A phenylalanine juts from a helix of the target, the ACAD9/ACADV-like C-terminal domain-containing protein of a Verrucomicrobiota bacterium, and meets aromatic rings from the binder, an antibody Fv.

Target sequence: MPVQGDQLRGHARQLGHLIRRFNFAVNRALITYREPILDMQLVQERIANAAMDLFASTCVLSRLDGEIQFARRNGDAAAPDHSAANLFLRQSFRRIRGFLAGLTNNDDKSVLATADSCLVEPHS

Starting design: VH: EVQLVESGGGLVQPGGSLRLSCAASGFTSNFYSSHWVRQAPGKGLEWVASIISFIGLTSYADSVKGRFTISADTSKNTAYLQMNSLRAEDTAVYYCARSVFSRSSRDFFYFYFDYWGQGTLVTVSS VL: DIQMTQSPSSLSASVGDRVTITCRASQSIGNALAWYQQKPGKAPKLLIYSASTLQSGVPSRFSGSRSGTDFTLTISSLQPEDFATYYCQQAGLLSTFGQGTKVEIK

Backbone model:
Amino acid sequence: MPVQGDQLRGHARQLGHLIRRFNFAVNRALITYREPILDMQLVQERIANAAMDLFASTCVLSRLDGEIQFARRNGDAAAPDHSAANLFLRQSFRRIRGFLAGLTNNDDKSVLATADSCLVEPHS
Amino acid sequence: EVQLVESGGGLVQPGGSLRLSCAASGFTSNFYSSHWVRQAPGKGLEWVASIISFIGLTSYADSVKGRFTISADTSKNTAYLQMNSLRAEDTAVYYCARSVFSRSSRDFFYFYFDYWGQGTLVTVSS
Amino acid sequence: DIQMTQSPSSLSASVGDRVTITCRASQSIGNALAWYQQKPGKAPKLLIYSASTLQSGVPSRFSGSRSGTDFTLTISSLQPEDFATYYCQQAGLLSTFGQGTKVEIK
Repeated sequence: MPVQGDQLRGHARQLGHLIRRFNFAVNRALITYREPILDMQLVQERIANAAMDLFASTCVLSRLDGEIQFARRNGDAAAPDHSAANLFLRQSFRRIRGFLAGLTNNDDKSVLATADSCLVEPHS
Repeated sequence: EVQLVESGGGLVQPGGSLRLSCAASGFTSNFYSSHWVRQAPGKGLEWVASIISFIGLTSYADSVKGRFTISADTSKNTAYLQMNSLRAEDTAVYYCARSVFSRSSRDFFYFYFDYWGQGTLVTVSS
Repeated sequence: DIQMTQSPSSLSASVGDRVTITCRASQSIGNALAWYQQKPGKAPKLLIYSASTLQSGVPSRFSGSRSGTDFTLTISSLQPEDFATYYCQQAGLLSTFGQGTKVEIK
């Protein structure tokens, strides 16, 4: 996706890096958890949230690039100020990093074990 | 008004190759994945391959792994299935399907096939 | 691989009958199960997803339920348009279908 301007180029570079990290992290989680991943709601939730933020960020960045090119074609020499979109992208990228970090390095087993100890456990 | 149309089916000899296409129209701006499901004559449904076109994550049934490649061209709203080293047991109607990943869903690996094409027949025979 | 064992393979029923079809997963899949209807010469149609959620536009006589790894599709009062083959699907990344249940007119 072509992106104009140094600010938007920086966002595009970070988004590309996060997409590659997402692919790597998801594949690693599939190797680690295999088919039992279907019953691991906390891991799946992190993957789903990361995917949703990646998708939204791609749409925001694409829309920004299109708006900048439209303004240039119509005689506007200055790039529009898109501070709200820049804030969203910065916050979105932070959330994505957190979700991906938690796919294999998390406390899920301890959380589930603690919950089980608070209930009358069946033998066997 | 949502539509999936497969094309590229036909008769091919064992060991041959074929490329199927799935053109999509009428879809809204939702995060989604593309899939191929086949059905041999008189038999049940068999999932073949999946791609999350946004990120390129793919998966394949063991029966086709290494021989088939799923891909997508988001600019053309089209998914493809490249089928190489075809065998008689690959003879089937091939359906393309899509799963819509809504923002309210948190189940990334759950693929419910909301939309289906009408299928394209692939016959592998000498 | 997760195997889906669907039963019965076929059944005969009359209009108005209550019809029950079951699928058993070889391991826990949570609620990651869908049911499809397929009529001859047509593509499958999604009926139920997440084990029990009715897809938009599907008649309320269709319902789904789960007990552990056992899943059930129920048609409360069979209609003439319901004679078809039904498939369950475990909806994971490496998806698998049951072998199907053909519902025939008695």

All structures and effects on binding here are computed predictions, not measurements. Numbering runs sequentially along each chain. Binder residues are marked VH or VL, and unmarked residues belong to the target.

That phenylalanine, F55, lies with F22, A51 and L54 in a hydrophobic patch covered by VH. VL covers L38 and its acidic neighbours E35 and D39. Each mutant is compared with the parent, the best design so far.

## Mutant 1: VH F101G

What consequence does VH F101G, in CDR-H3, have for binding?

Prediction: Binding becomes weaker, and the parent is kept.

VH F101 has no consistent contact with the target, yet the glycine mutant cannot be placed reliably. Contacts do not explain the loss. The ring may support the loop's shape, which flexible glycine would loosen.

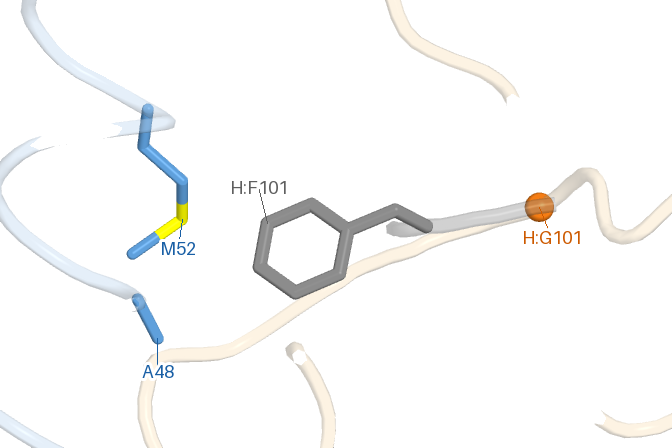
VH F101G laid onto the parent's pose near A48 and M52, with the old side chain gray, the new one orange and target residues blue. Each close-up shows one of several predicted models, with close polar atoms joined by dashes; some don't hold up in repeat predictions, and the text doesn't count them.

## Mutant 2: VH L57W

Will VH L57W, in CDR-H2, let the binder engage the target more strongly?

Prediction: Yes, more strongly. This mutant becomes the parent.

Leucine rests on V26 alone. Tryptophan spreads across F22, N23, V26 and L30, with a hydrogen bond to N27 and a backbone hydrogen bond to N23. Elsewhere VH N30 gains F55, while VH R106 loses its salt bridge with E45 and VH F109 leaves Q44. The broad indole probably suits this mixture of hydrophobic and amide side chains well enough to outweigh those losses.

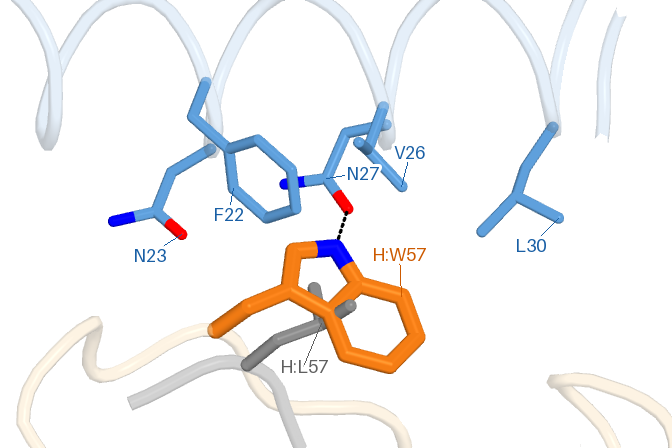
VH L57W beside F22, N23, V26, N27 and L30.

## Mutant 3: VH D107G

Is complex formation favoured or disfavoured by VH D107G, in CDR-H3?

Prediction: Neither; formation is essentially unaffected, and the parent stays.

The aspartate makes no lasting contact, and glycine only grazes A48, so little is lost or gained.

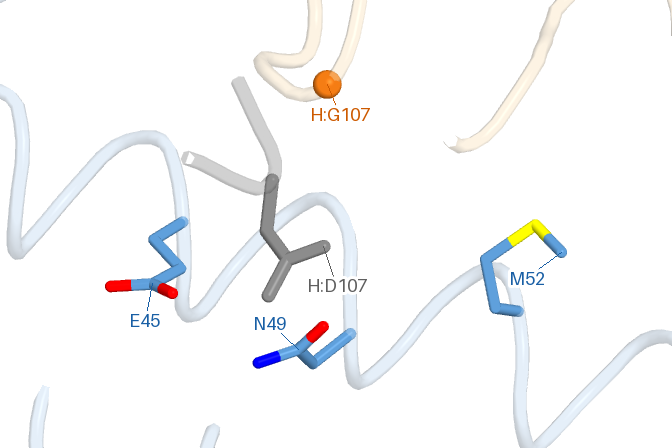
VH D107G with E45, N49 and M52.

## Mutant 4: VH F31Q

How does the CDR-H1 mutant VH F31Q bind compared with the parent?

Prediction: It binds about as the parent does and is not carried forward.

Phenylalanine lies against A51, M52 and F55, whereas glutamine keeps only F55. Meanwhile Q44 gains packing from VH F109 and a hydrogen bond from VH Y110, which may compensate.

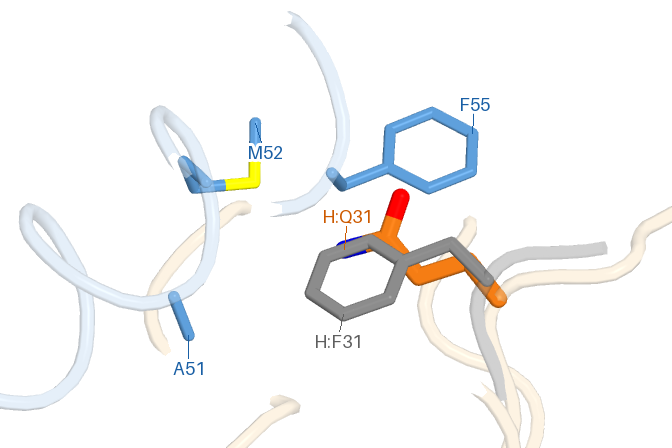
VH F31Q beside A51, M52 and F55.

## Mutant 5: VH F54I, VH D107S, VL I29L

What happens to binding when VH F54I (CDR-H2), VH D107S (CDR-H3) and VL I29L (CDR-L1) are combined?

Prediction: Binding becomes weaker, and none is retained.

In the parent, VH F54 sits against L54 and F55, VL I29 meets L38, and VH D107 has no stable partner. The mutant's placement is uncertain. Reshaping the hydrophobic side chains may spoil their fit, but no single substitution can be blamed.

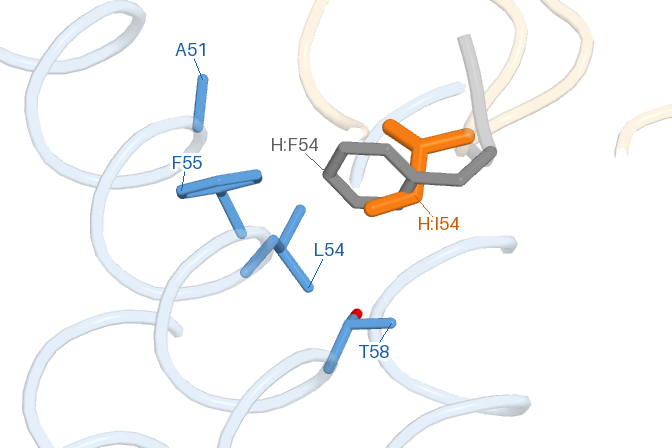
VH F54I with A51, L54, F55 and T58.

## Mutant 6: VL G92F

Will VL G92F, in CDR-L3, let the binder hold the target more strongly?

Prediction: Yes, more strongly. The substitution joins the parent.

Glycine only brushes L38, while phenylalanine nestles against I37, L38 and Q44. VL Q90 also gains L38, and VH Y110 hydrogen-bonds to Q44, although VH N30 leaves F55 and VH W57 leaves L30. The ring likely fills hydrophobic space that glycine leaves empty.

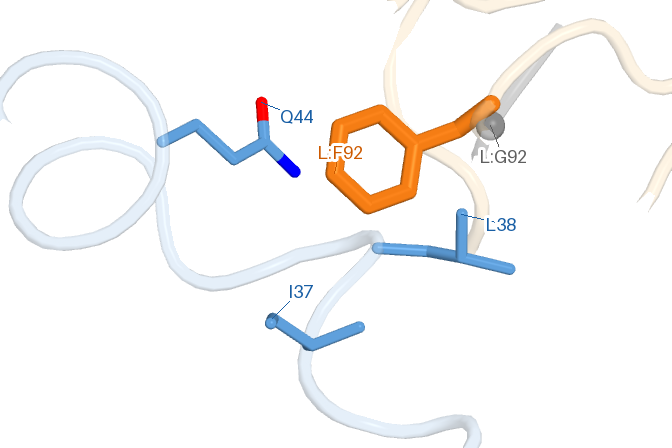
VL G92F beside I37, L38 and Q44.

## Mutant 7: VH F108S

Is complex formation favoured or disfavoured by VH F108S, in CDR-H3?

Prediction: Strongly favoured. This is the new parent.

Phenylalanine presses on A48 and A51, whereas serine merely skims A48 and M52. VH F31 now reaches A51 and VH F109 reaches A48, while VL I2 loses its packing against E35. Perhaps the bulky ring crowds this part of the helix, and removing it lets the other aromatics settle.

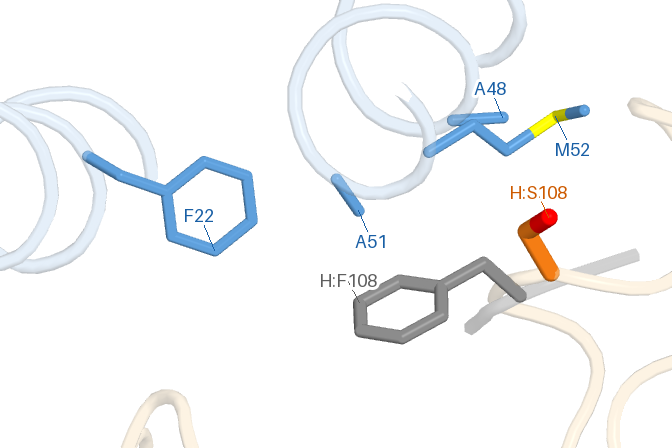
VH F108S with F22, A48, A51 and M52.

## Mutant 8: VL Q27Y

How does the CDR-L1 mutant VL Q27Y bind relative to the parent?

Prediction: It binds much as the parent does, so the parent stands.

Both side chains lie against E35, but tyrosine gives up glutamine's hydrogen bond to the E35 backbone. The negative charge of VL D1 also no longer sits close to E35, so the changes may cancel.

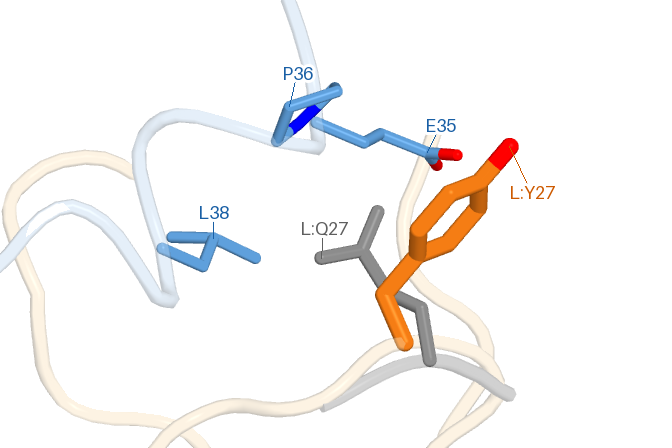
VL Q27Y near E35, P36 and L38.

## Mutant 9: VH R103P, VL Q27Y, VL G30N

What consequence does VH R103P in CDR-H3, together with VL Q27Y and VL G30N in CDR-L1, have for binding?

Prediction: Binding becomes stronger, and all three pass into the parent.

VH R103 hardly reaches M52, whereas proline rests on F55. VL Y27 again loses the hydrogen bond to the E35 backbone but now covers P36 as well as E35. VL N30 replaces glycine's faint contact with L38 and D39 by packing against Q41. Since VL Q27Y alone changes little, the gain probably needs at least one of its companions, whose contributions cannot be separated.

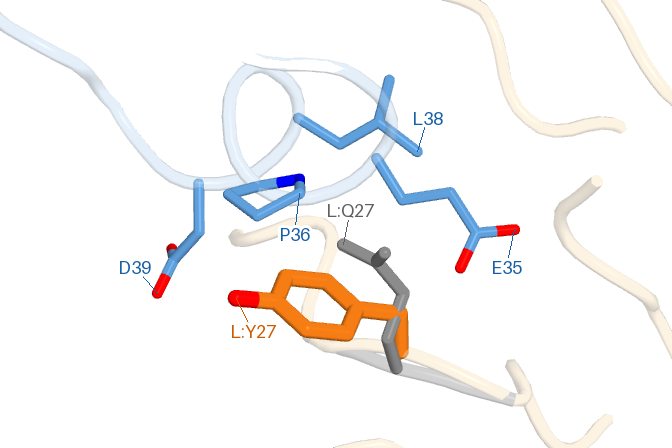
VL Q27Y with E35, P36, L38 and D39.

## Mutant 10: VH G56K, VL S28R, VL L93E

Will VH G56K (CDR-H2), VL S28R (CDR-L1) and VL L93E (CDR-L3) let the binder engage more strongly?

Prediction: No, far less strongly. The parent is kept.

In the parent, VH G56 grazes N23, VL S28 packs against and hydrogen-bonds to D39, and VL L93 lies on L30. The mutant has no dependable binding geometry. Long side chains may not fit where small ones sit, even arginine beside acidic D39, and glutamate is a poor partner for leucine. Any of these could be responsible.

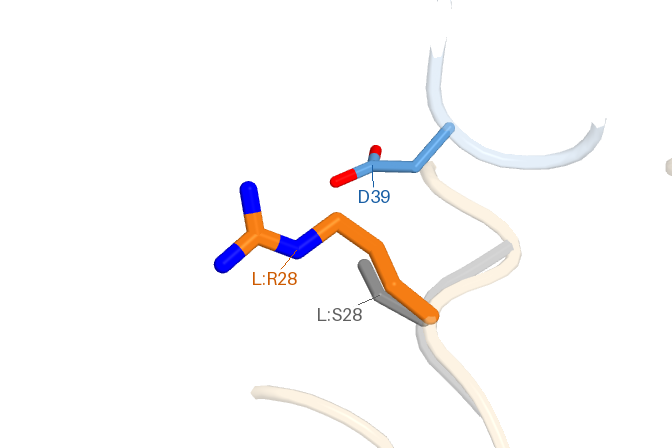
VL S28R laid onto the parent's pose near D39.

## Mutant 11: VH W57Y

Is complex formation favoured or disfavoured by VH W57Y, in CDR-H2?

Prediction: Disfavoured, so tryptophan stays.

Tyrosine keeps the packing against N23 and V26 and the hydrogen bond to N27, and adds packing against F22 and N27. It loses the backbone hydrogen bond to N23 and cedes L30 to VL L94. These exchanges do not clearly explain the result, but with leucine and tyrosine both falling short, the larger indole surface may matter.

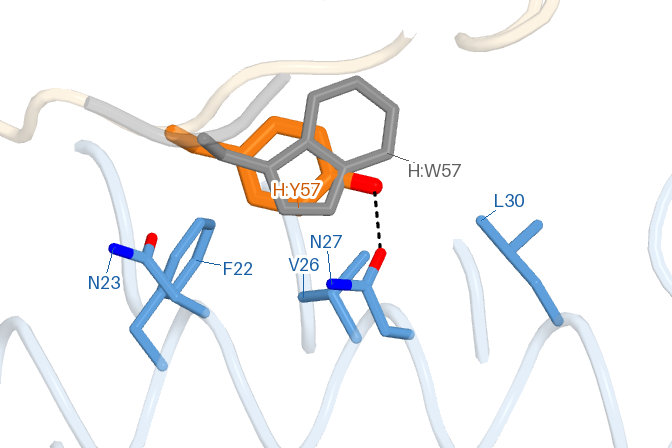
VH W57Y beside F22, N23, V26, N27 and L30.

## Mutant 12: VL F92H

How does the CDR-L3 mutant VL F92H bind compared with the parent?

Prediction: It binds much more weakly and is set aside.

Histidine keeps L38 but loses I37 and Q44. VL Q90 also leaves L38 and VH P103 leaves F55, though VL I2 regains its packing against E35. Like glycine, the smaller, more polar ring seems unable to cover this patch as phenylalanine does.

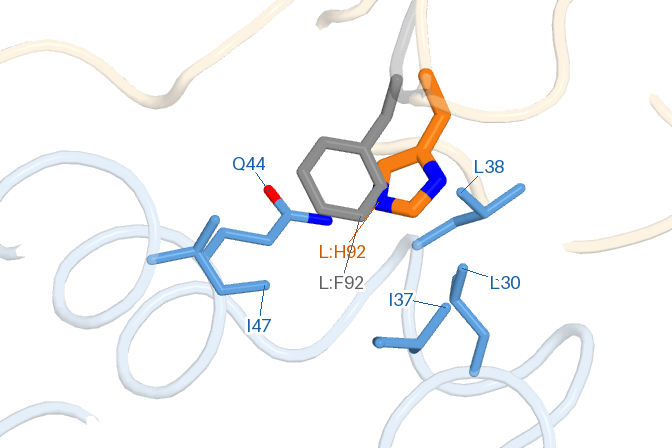
VL F92H with L30, I37, L38, Q44 and I47.

## Mutant 13: VL Y27D

What does VL Y27D, in CDR-L1, do to binding?

Prediction: Binding becomes weaker, and tyrosine is retained.

Aspartate gives up the packing against E35 and P36 and puts a negative charge beside E35. Repulsion is a plausible cause, since uncharged glutamine and tyrosine perform about equally here.

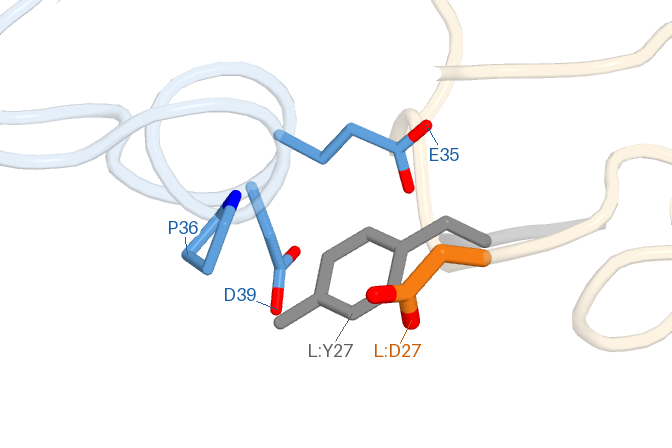
VL Y27D near E35, P36 and D39.

## Mutant 14: VH I55L, VH S105N, VL N30W

Will VH I55L (CDR-H2), VH S105N (CDR-H3) and VL N30W (CDR-L1) let the binder engage more strongly?

Prediction: No, about as strongly. The parent is unchanged.

VH L55 trades A51 for I19 while keeping F22, L54 and its backbone hydrogen bond to N23. VH N105 brushes M52 as serine does, and VL W30 meets Q41 as asparagine does. VH W57 loses its backbone hydrogen bond to N23. The interface is largely conserved, though opposing effects could be hidden.

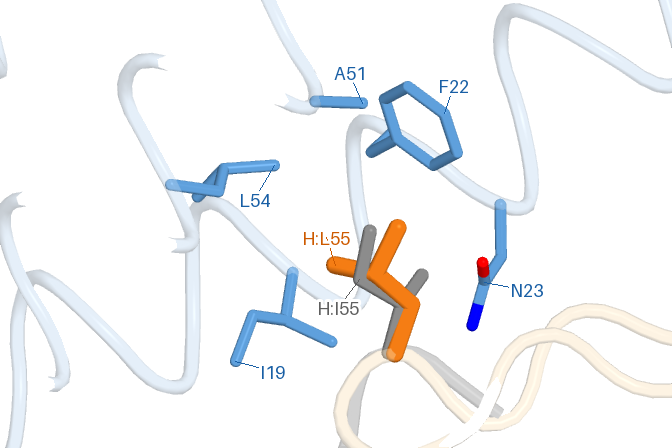
VH I55L with I19, F22, N23, A51 and L54.

## The resulting design

Mutant 9 is the best overall and is predicted to bind far better than the starting design, with a confidently modelled interface. It carries VH L57W, VH R103P, VH F108S, VL Q27Y, VL G30N and VL G92F.

Final sequence: VH: EVQLVESGGGLVQPGGSLRLSCAASGFTSNFYSSHWVRQAPGKGLEWVASIISFIGWTSYADSVKGRFTISADTSKNTAYLQMNSLRAEDTAVYYCARSVFSPSSRDSFYFYFDYWGQGTLVTVSS VL: DIQMTQSPSSLSASVGDRVTITCRASYSINNALAWYQQKPGKAPKLLIYSASTLQSGVPSRFSGSRSGTDFTLTISSLQPEDFATYYCQQAFLLSTFGQGTKVEIK

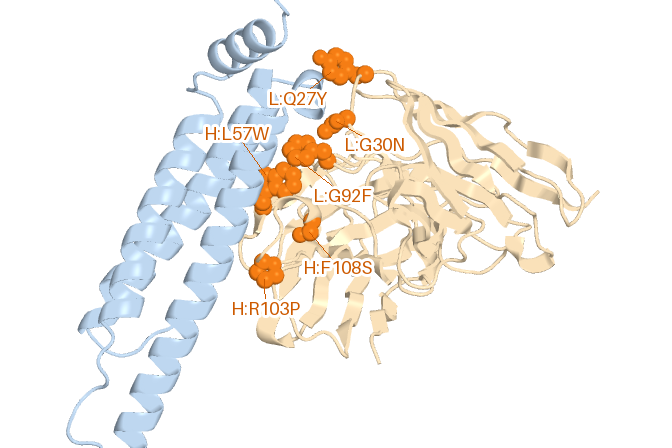
The final complex, with the target pale blue, the binder pale orange and side chains that differ from the start as orange spheres.

## What this target wants

The predictions favour large aromatics at particular places: tryptophan at VH 57 against N23, V26, N27 and L30, and phenylalanine at VL 92 against I37, L38 and Q44. At VH 108 they favour a small serine, leaving A48 and A51 to VH F109 and VH F31. Hydrophobic VH F54, VH I55 and VH P103 cover the patch around L54 and F55, where VH 31 also tolerates glutamine. Polar links join VH R106 to E45, VH Y110 to Q44 and VL S28 to D39, though none is tested alone.

The predictions disfavour an acidic residue at VL 27 beside E35, histidine or glycine at VL 92, and glycine at VH 101, even though the phenylalanine there has no steady partner on the target. They also argue against placing charges together at VH 56, VL 28 and VL 93.